Our target was an ANTAR domain-containing protein from Myxococcia, or possibly one domain of it.

Target sequence: MGASFESEPGRAGLSAGAGNEDGTPARAAGTASRPDYDRDLGVIEAITIVTRSCPNGGAIAVARQALEAIKTGGPEVLRQQAYFVLIAIRGWRGERARQVHRSLSRYLGLESDD

The site was a mostly helical surface, and the binder was an antibody Fv, with heavy (HC) and light (LC) chains each numbered sequentially.

Starting design: VH: QVQLQESGPGLVKPSETLSLTCTVSGGSIDSKYAFWGWIRQPPGKGLEWIGSIDRHGIISYNPSLKSRVTISVDTSKNQFSLKMNSMTAADTAVYYCAREDVLEDVDFDPVFLLTLAYWGQGTLVTVSS VL: QSALTQPPSVSGAPGQRVAISCTGSSANFGAGNYIHWYQQLPRTAPKLLIYGNNKRPSGVPDRFSGSQSGTSASLVITGLQPEDEADYFCQSFFFNPENSVFGTGTKVTVL

The target's Y83, F84, I87 and A88 formed a hydrophobic patch, flanked by R79, Q80, Q81 and R90. A second stretch ran from N56 to Q65. Every structure and binding outcome here was computed, not measured. Each candidate was compared with its parent, the best design so far.

## Candidate 1

We began with three HC substitutions: K to Y at position 32, F to Y at 35 and E to W at 104. K32 had hydrogen-bonded to the backbone of target D113, F35 had rested on target Y83, F84 and I87, and E104 had no steady partner. Predicted binding was reduced. The complex could not be modelled reliably, leaving the cause open.

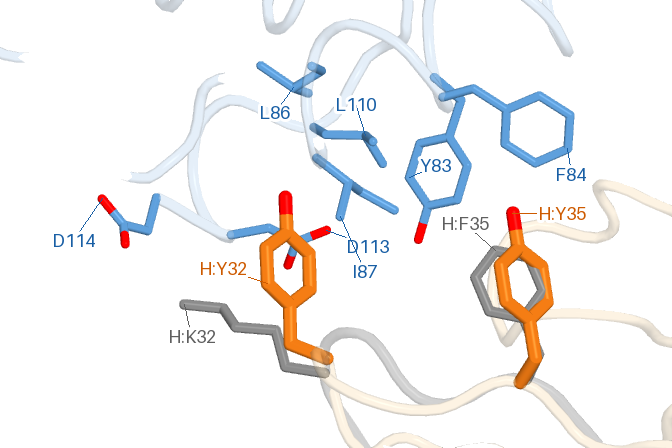
HC substitutions at 32 and 35, overlaid on the parent's pose near target Y83, F84 and D113, with old side chains gray, new ones orange and target residues blue. In every panel, a dashed line is a polar contact in that particular model; the text follows the consensus of the predictions, so the two can differ.

## Candidate 2

Next came N to G at LC position 96, in CDR-L3, where asparagine had grazed target Q81 and F84. Computed binding went down, and no dependable structure emerged. Glycine may have made the loop too flexible.

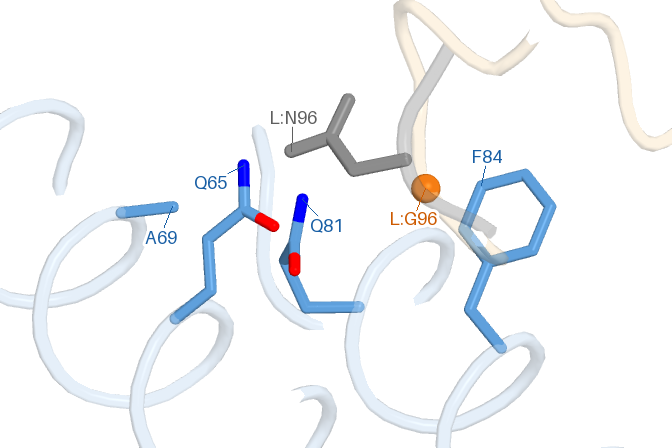
N to G at LC 96, near target Q81 and F84.

## Candidate 3

This candidate combined S to D at HC position 60, F to Q at HC 108 and N to Q at LC 96. The serine had hydrogen-bonded to target Q80, the phenylalanine had touched G91, and the asparagine had brushed Q81 and F84. It was a poorer predicted binder, too uncertainly placed for contacts to explain why.

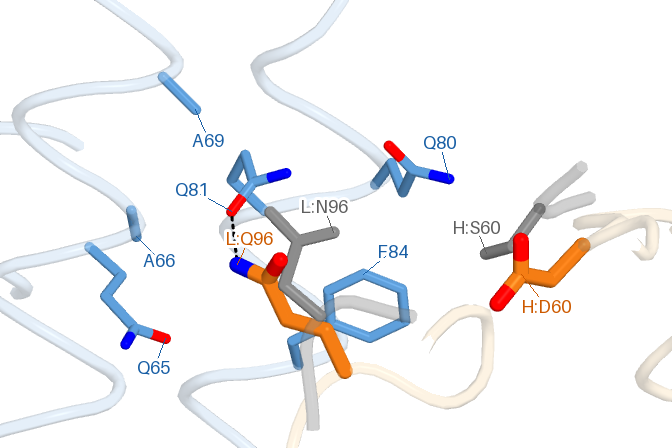
Substitutions at LC 96 and HC 60, near target Q80, Q81 and F84.

## Candidate 4

In CDR-H2 came H to R at HC position 56. Histidine had lain against target Y83 and L110 and hydrogen-bonded to D113. The result was a predicted loss, without a trustworthy model. Long, charged arginine perhaps fitted this niche less well than a compact ring.

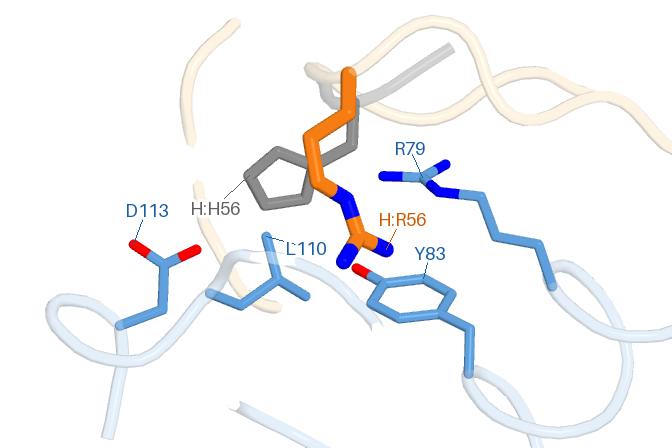
H to R at HC 56, overlaid on the parent's pose near target Y83, L110 and D113.

## Candidate 5

The HC received K to Y at position 32, I to N at 58 and P to W at 110. The old residues had contacted, respectively, the target's D113 backbone, Q80 and Y83, and N56. Predicted binding was reduced, with no clear docking. Added polarity beside Y83 or bulk near N56 could have contributed.

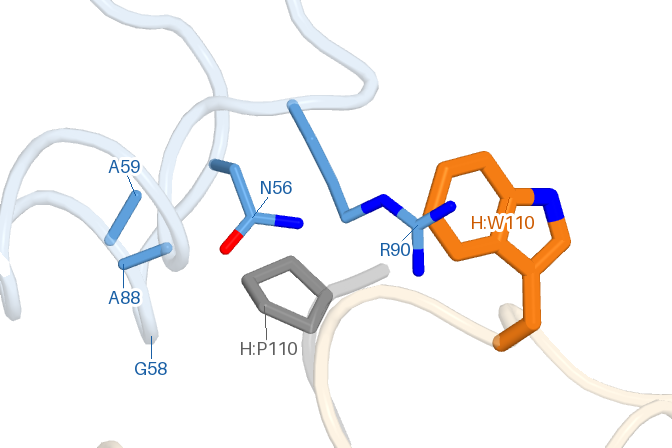
P to W at HC 110, overlaid on the parent's pose near target N56 and R90.

## Candidate 6

In CDR-H3 came V to A at HC position 102, where valine had only skimmed target R90. Predicted binding was greatly improved, and this became the parent.

Alanine made no steady contact, but the binder shifted, and HC D109 lost its hydrogen bond to target N56. Those changes did not explain the gain. Possibly the smaller side chain let the loop settle more favorably.

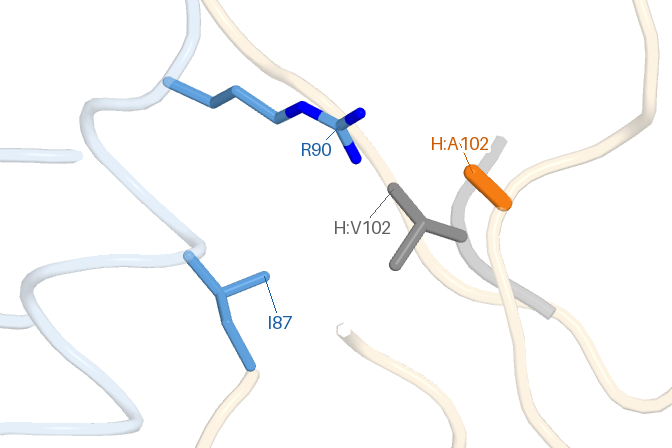
V to A at HC 102, near target I87 and R90.

## Candidate 7

Here P to N at HC position 110 accompanied F to V at LC 95 and N to V at LC 96. In the new parent, the proline met target N56, the phenylalanine covered V62, I87 and A88, and the asparagine leaned on F84. Computed binding fell sharply, and no convincing complex formed. Shrinking the aromatic side chain may have cost hydrophobic coverage.

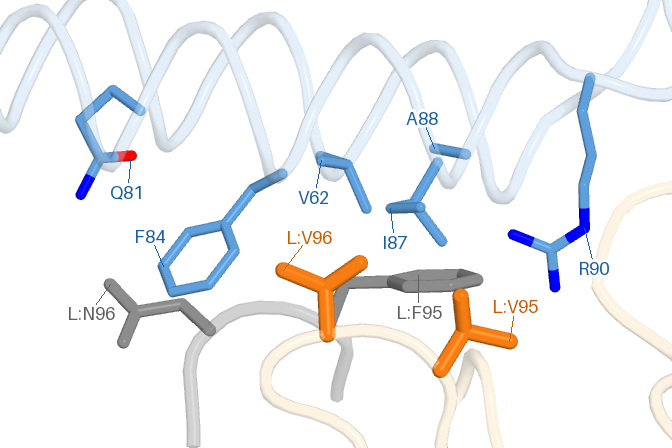
LC substitutions at 95 and 96, near target V62, F84 and I87.

## Candidate 8

The substitutions were R to H at HC position 55, Y to Q at LC 34 and N to D at LC 99. The arginine had formed a salt bridge with target D113, the tyrosine had grazed N56 and G58, and the asparagine had brushed Q65. A large predicted loss followed, with the geometry unresolved. Mostly neutral histidine would hardly sustain that bridge, though its effect was not isolated.

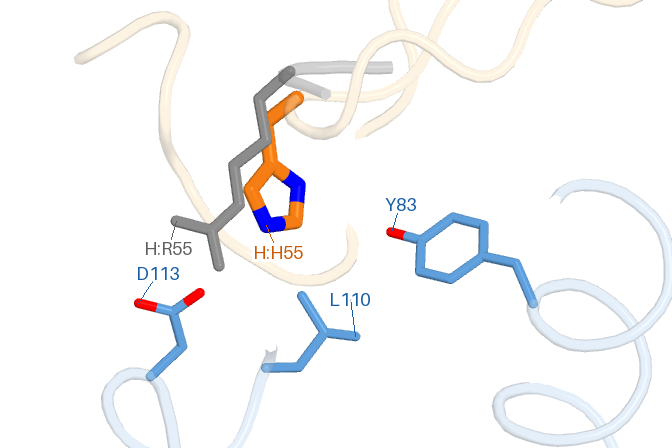
R to H at HC 55, overlaid on the parent's pose near target Y83 and D113.

## Candidate 9

Next were R to L at HC position 55, F to Q at LC 95 and N to Y at LC 96. These had supplied the bridge to target D113, the cover over V62, I87 and A88, and a contact with F84. This was a far poorer predicted binder, with no reliable placement. Polar glutamine facing hydrophobic residues was one plausible cause.

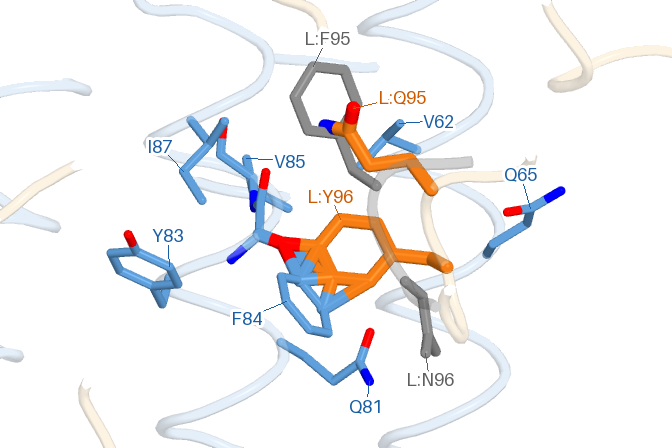
LC substitutions at 95 and 96, near target V62, F84 and I87.

## Candidate 10

The HC took Y to F at position 33 and F to P at both 108 and 112. Y33 had touched target I87 and R90, F108 no longer had a steady partner, and F112 had met R90. Computed binding went up, and all three were carried forward.

The binder repositioned. HC F33 kept both contacts, P108 stayed free, and P112 reached target I87 as well as R90. HC H56 gained packing against target Y83, HC V111 against A88, and HC P110 made a backbone hydrogen bond to R90. Meanwhile HC F35 left target I87, LC F95 left A88, and HC R55 lost its salt bridge. The prolines may have stiffened CDR-H3 in a useful shape, but no substitution was tested alone.

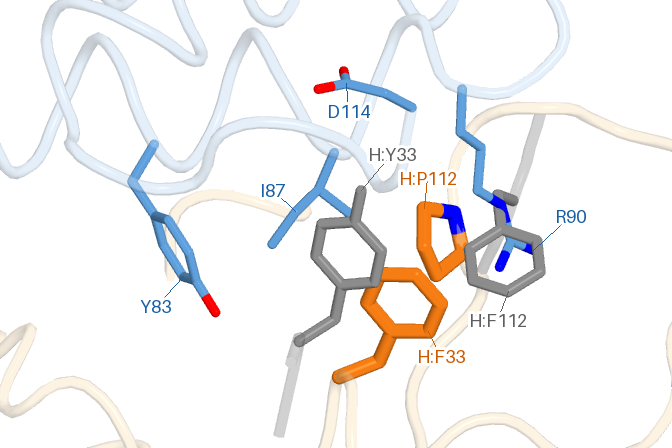
HC substitutions at 33 and 112, near target I87 and R90.

## Candidate 11

This HC carried H to I at position 56, I to T at 58 and V to R at 111. The histidine had contacted target Y83 and L110; the isoleucine, R79, Q80 and Y83; the valine, G58, A59 and A88. Predicted binding was greatly reduced, and no credible arrangement was found. Arginine may have crowded those three small residues, although either other change could have mattered.

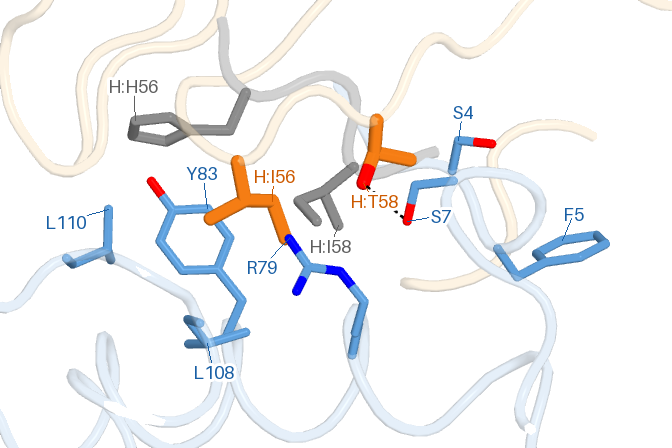
HC substitutions at 56 and 58, near target R79, Y83 and L110.

## Candidate 12

Then came D to G at HC position 54, P to A at HC 110 and P to D at LC 97. The aspartate had touched and hydrogen-bonded to target Y83, the HC proline had engaged N56 and R90, and the LC proline had rested on F84. The predicted loss was large and the structure uncertain. Removing two prolines and adding glycine perhaps loosened the loops.

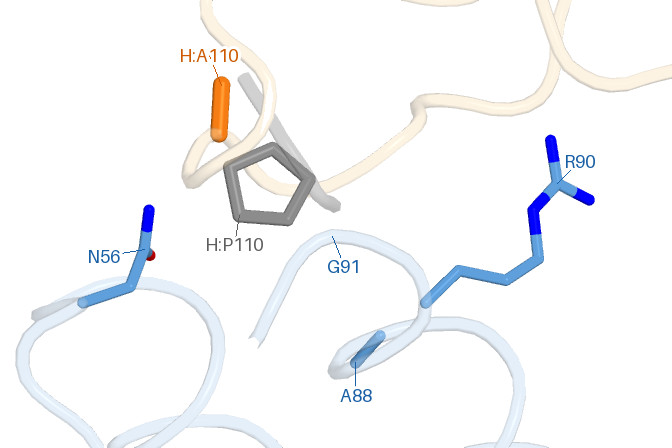
P to A at HC 110, near target N56 and R90.

## Candidate 13

The single substitution was F to S at LC position 94, whose ring had spanned target A61, V62 and Q65. Computed binding dropped steeply, leaving no dependable model. Small, polar serine probably could not cover that helical face.

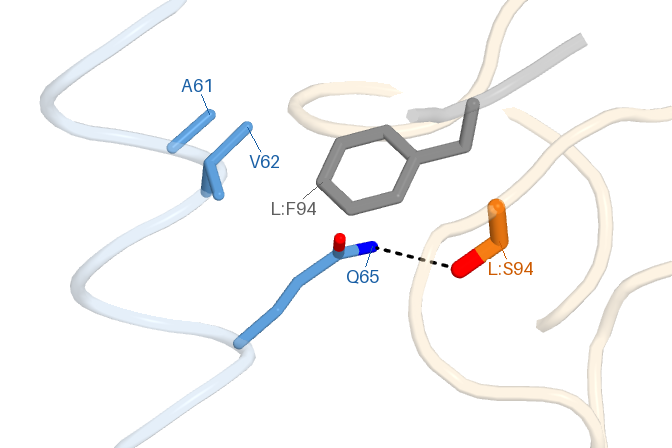
F to S at LC 94, near target A61, V62 and Q65.

## Candidate 14

F to Y at HC position 35, in CDR-H1, now appeared alone. The parent's ring lay against target Y83 and F84. The candidate was a much poorer predicted binder.

Tyrosine kept Y83 but exchanged F84 for I87, the binder moved, and HC P110 lost its backbone bond to target R90. The extra hydroxyl seemed hard to accommodate in this hydrophobic patch.

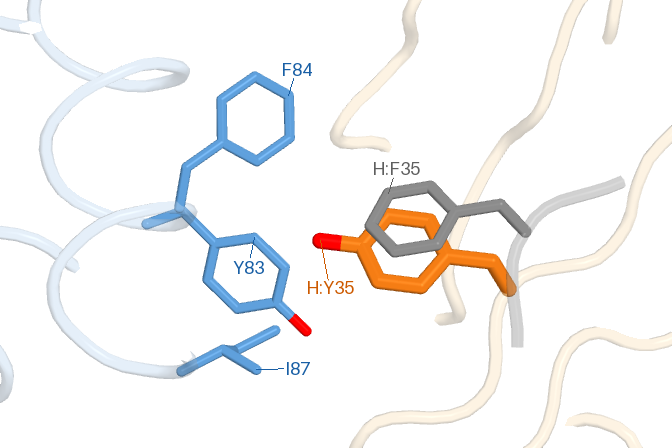
F to Y at HC 35, near target Y83, F84 and I87.

## Candidate 15

CDR-H2 received D to Y at HC position 54, I to V at 58 and S to P at 60. The aspartate had hydrogen-bonded to target Y83 and the serine to Q80, while the isoleucine had touched R79, Q80 and Y83. This brought a predicted gain, and all three were kept.

Each new side chain reached target F84, with tyrosine also meeting Y83, and valine Q80 and Y83. HC R55 gained contact with target Y83, and HC H56 a backbone hydrogen bond to R79. HC F33 left target I87, HC F35 left F84, and HC I59 lost its backbone bond to Q80. Together, the added hydrophobic packing apparently outweighed the lost hydrogen bonds.

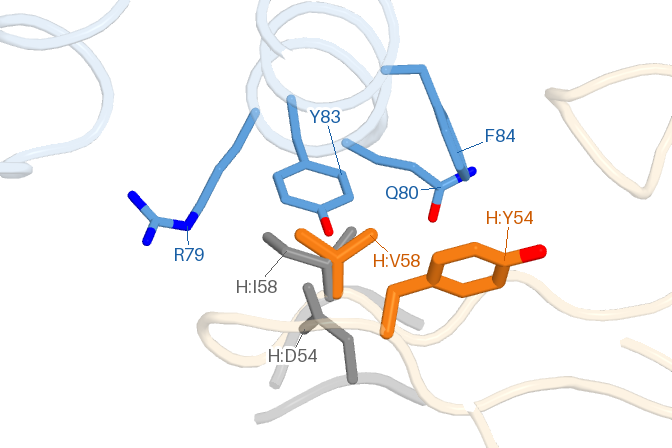
HC substitutions at 54 and 58, near target R79, Q80, Y83 and F84.

## What the predictions favored

Candidate 15 was the best overall and a far better predicted binder than the start. Its substitutions, all in the HC, gave F33, Y54, V58, P60, A102, P108 and P112.

Final design: VH: QVQLQESGPGLVKPSETLSLTCTVSGGSIDSKFAFWGWIRQPPGKGLEWIGSIYRHGVIPYNPSLKSRVTISVDTSKNQFSLKMNSMTAADTAVYYCAREDALEDVDPDPVPLLTLAYWGQGTLVTVSS VL: QSALTQPPSVSGAPGQRVAISCTGSSANFGAGNYIHWYQQLPRTAPKLLIYGNNKRPSGVPDRFSGSQSGTSASLVITGLQPEDEADYFCQSFFFNPENSVFGTGTKVTVL

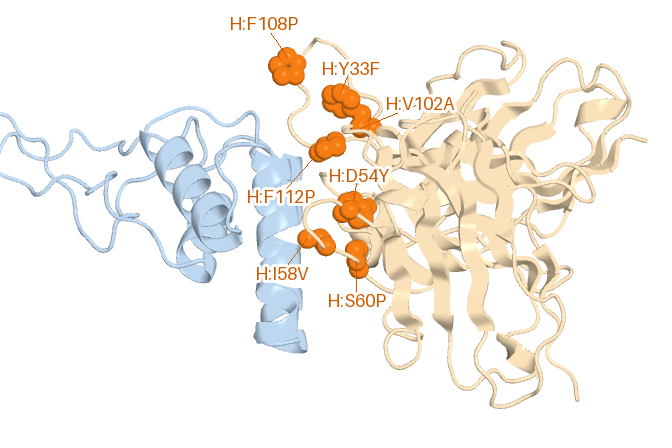
The final complex, with the target pale blue, the binder pale orange and side chains that differ from the start as orange spheres.

The predictions favored aromatic and compact nonpolar side chains around target Y83, F84 and I87: HC Y54, V58, P60 and P112, and LC F95 and P97. In HC CDR-H3, they favored small alanine at 102 and a proline-rich loop, with V111 against target G58, A59 and A88. Target R90 was held by a salt bridge from HC E104 and backbone bonds from HC D109 and P110. Much of this rested on modelled contacts and grouped substitutions.

Single substitutions gave the clearest advice on what to avoid. The predictions favored phenylalanine over serine at LC 94, against target V62; asparagine over glycine at LC 96, beside Q81 and F84; histidine over arginine at HC 56, by Y83 and L110; and a ring without a hydroxyl at HC 35.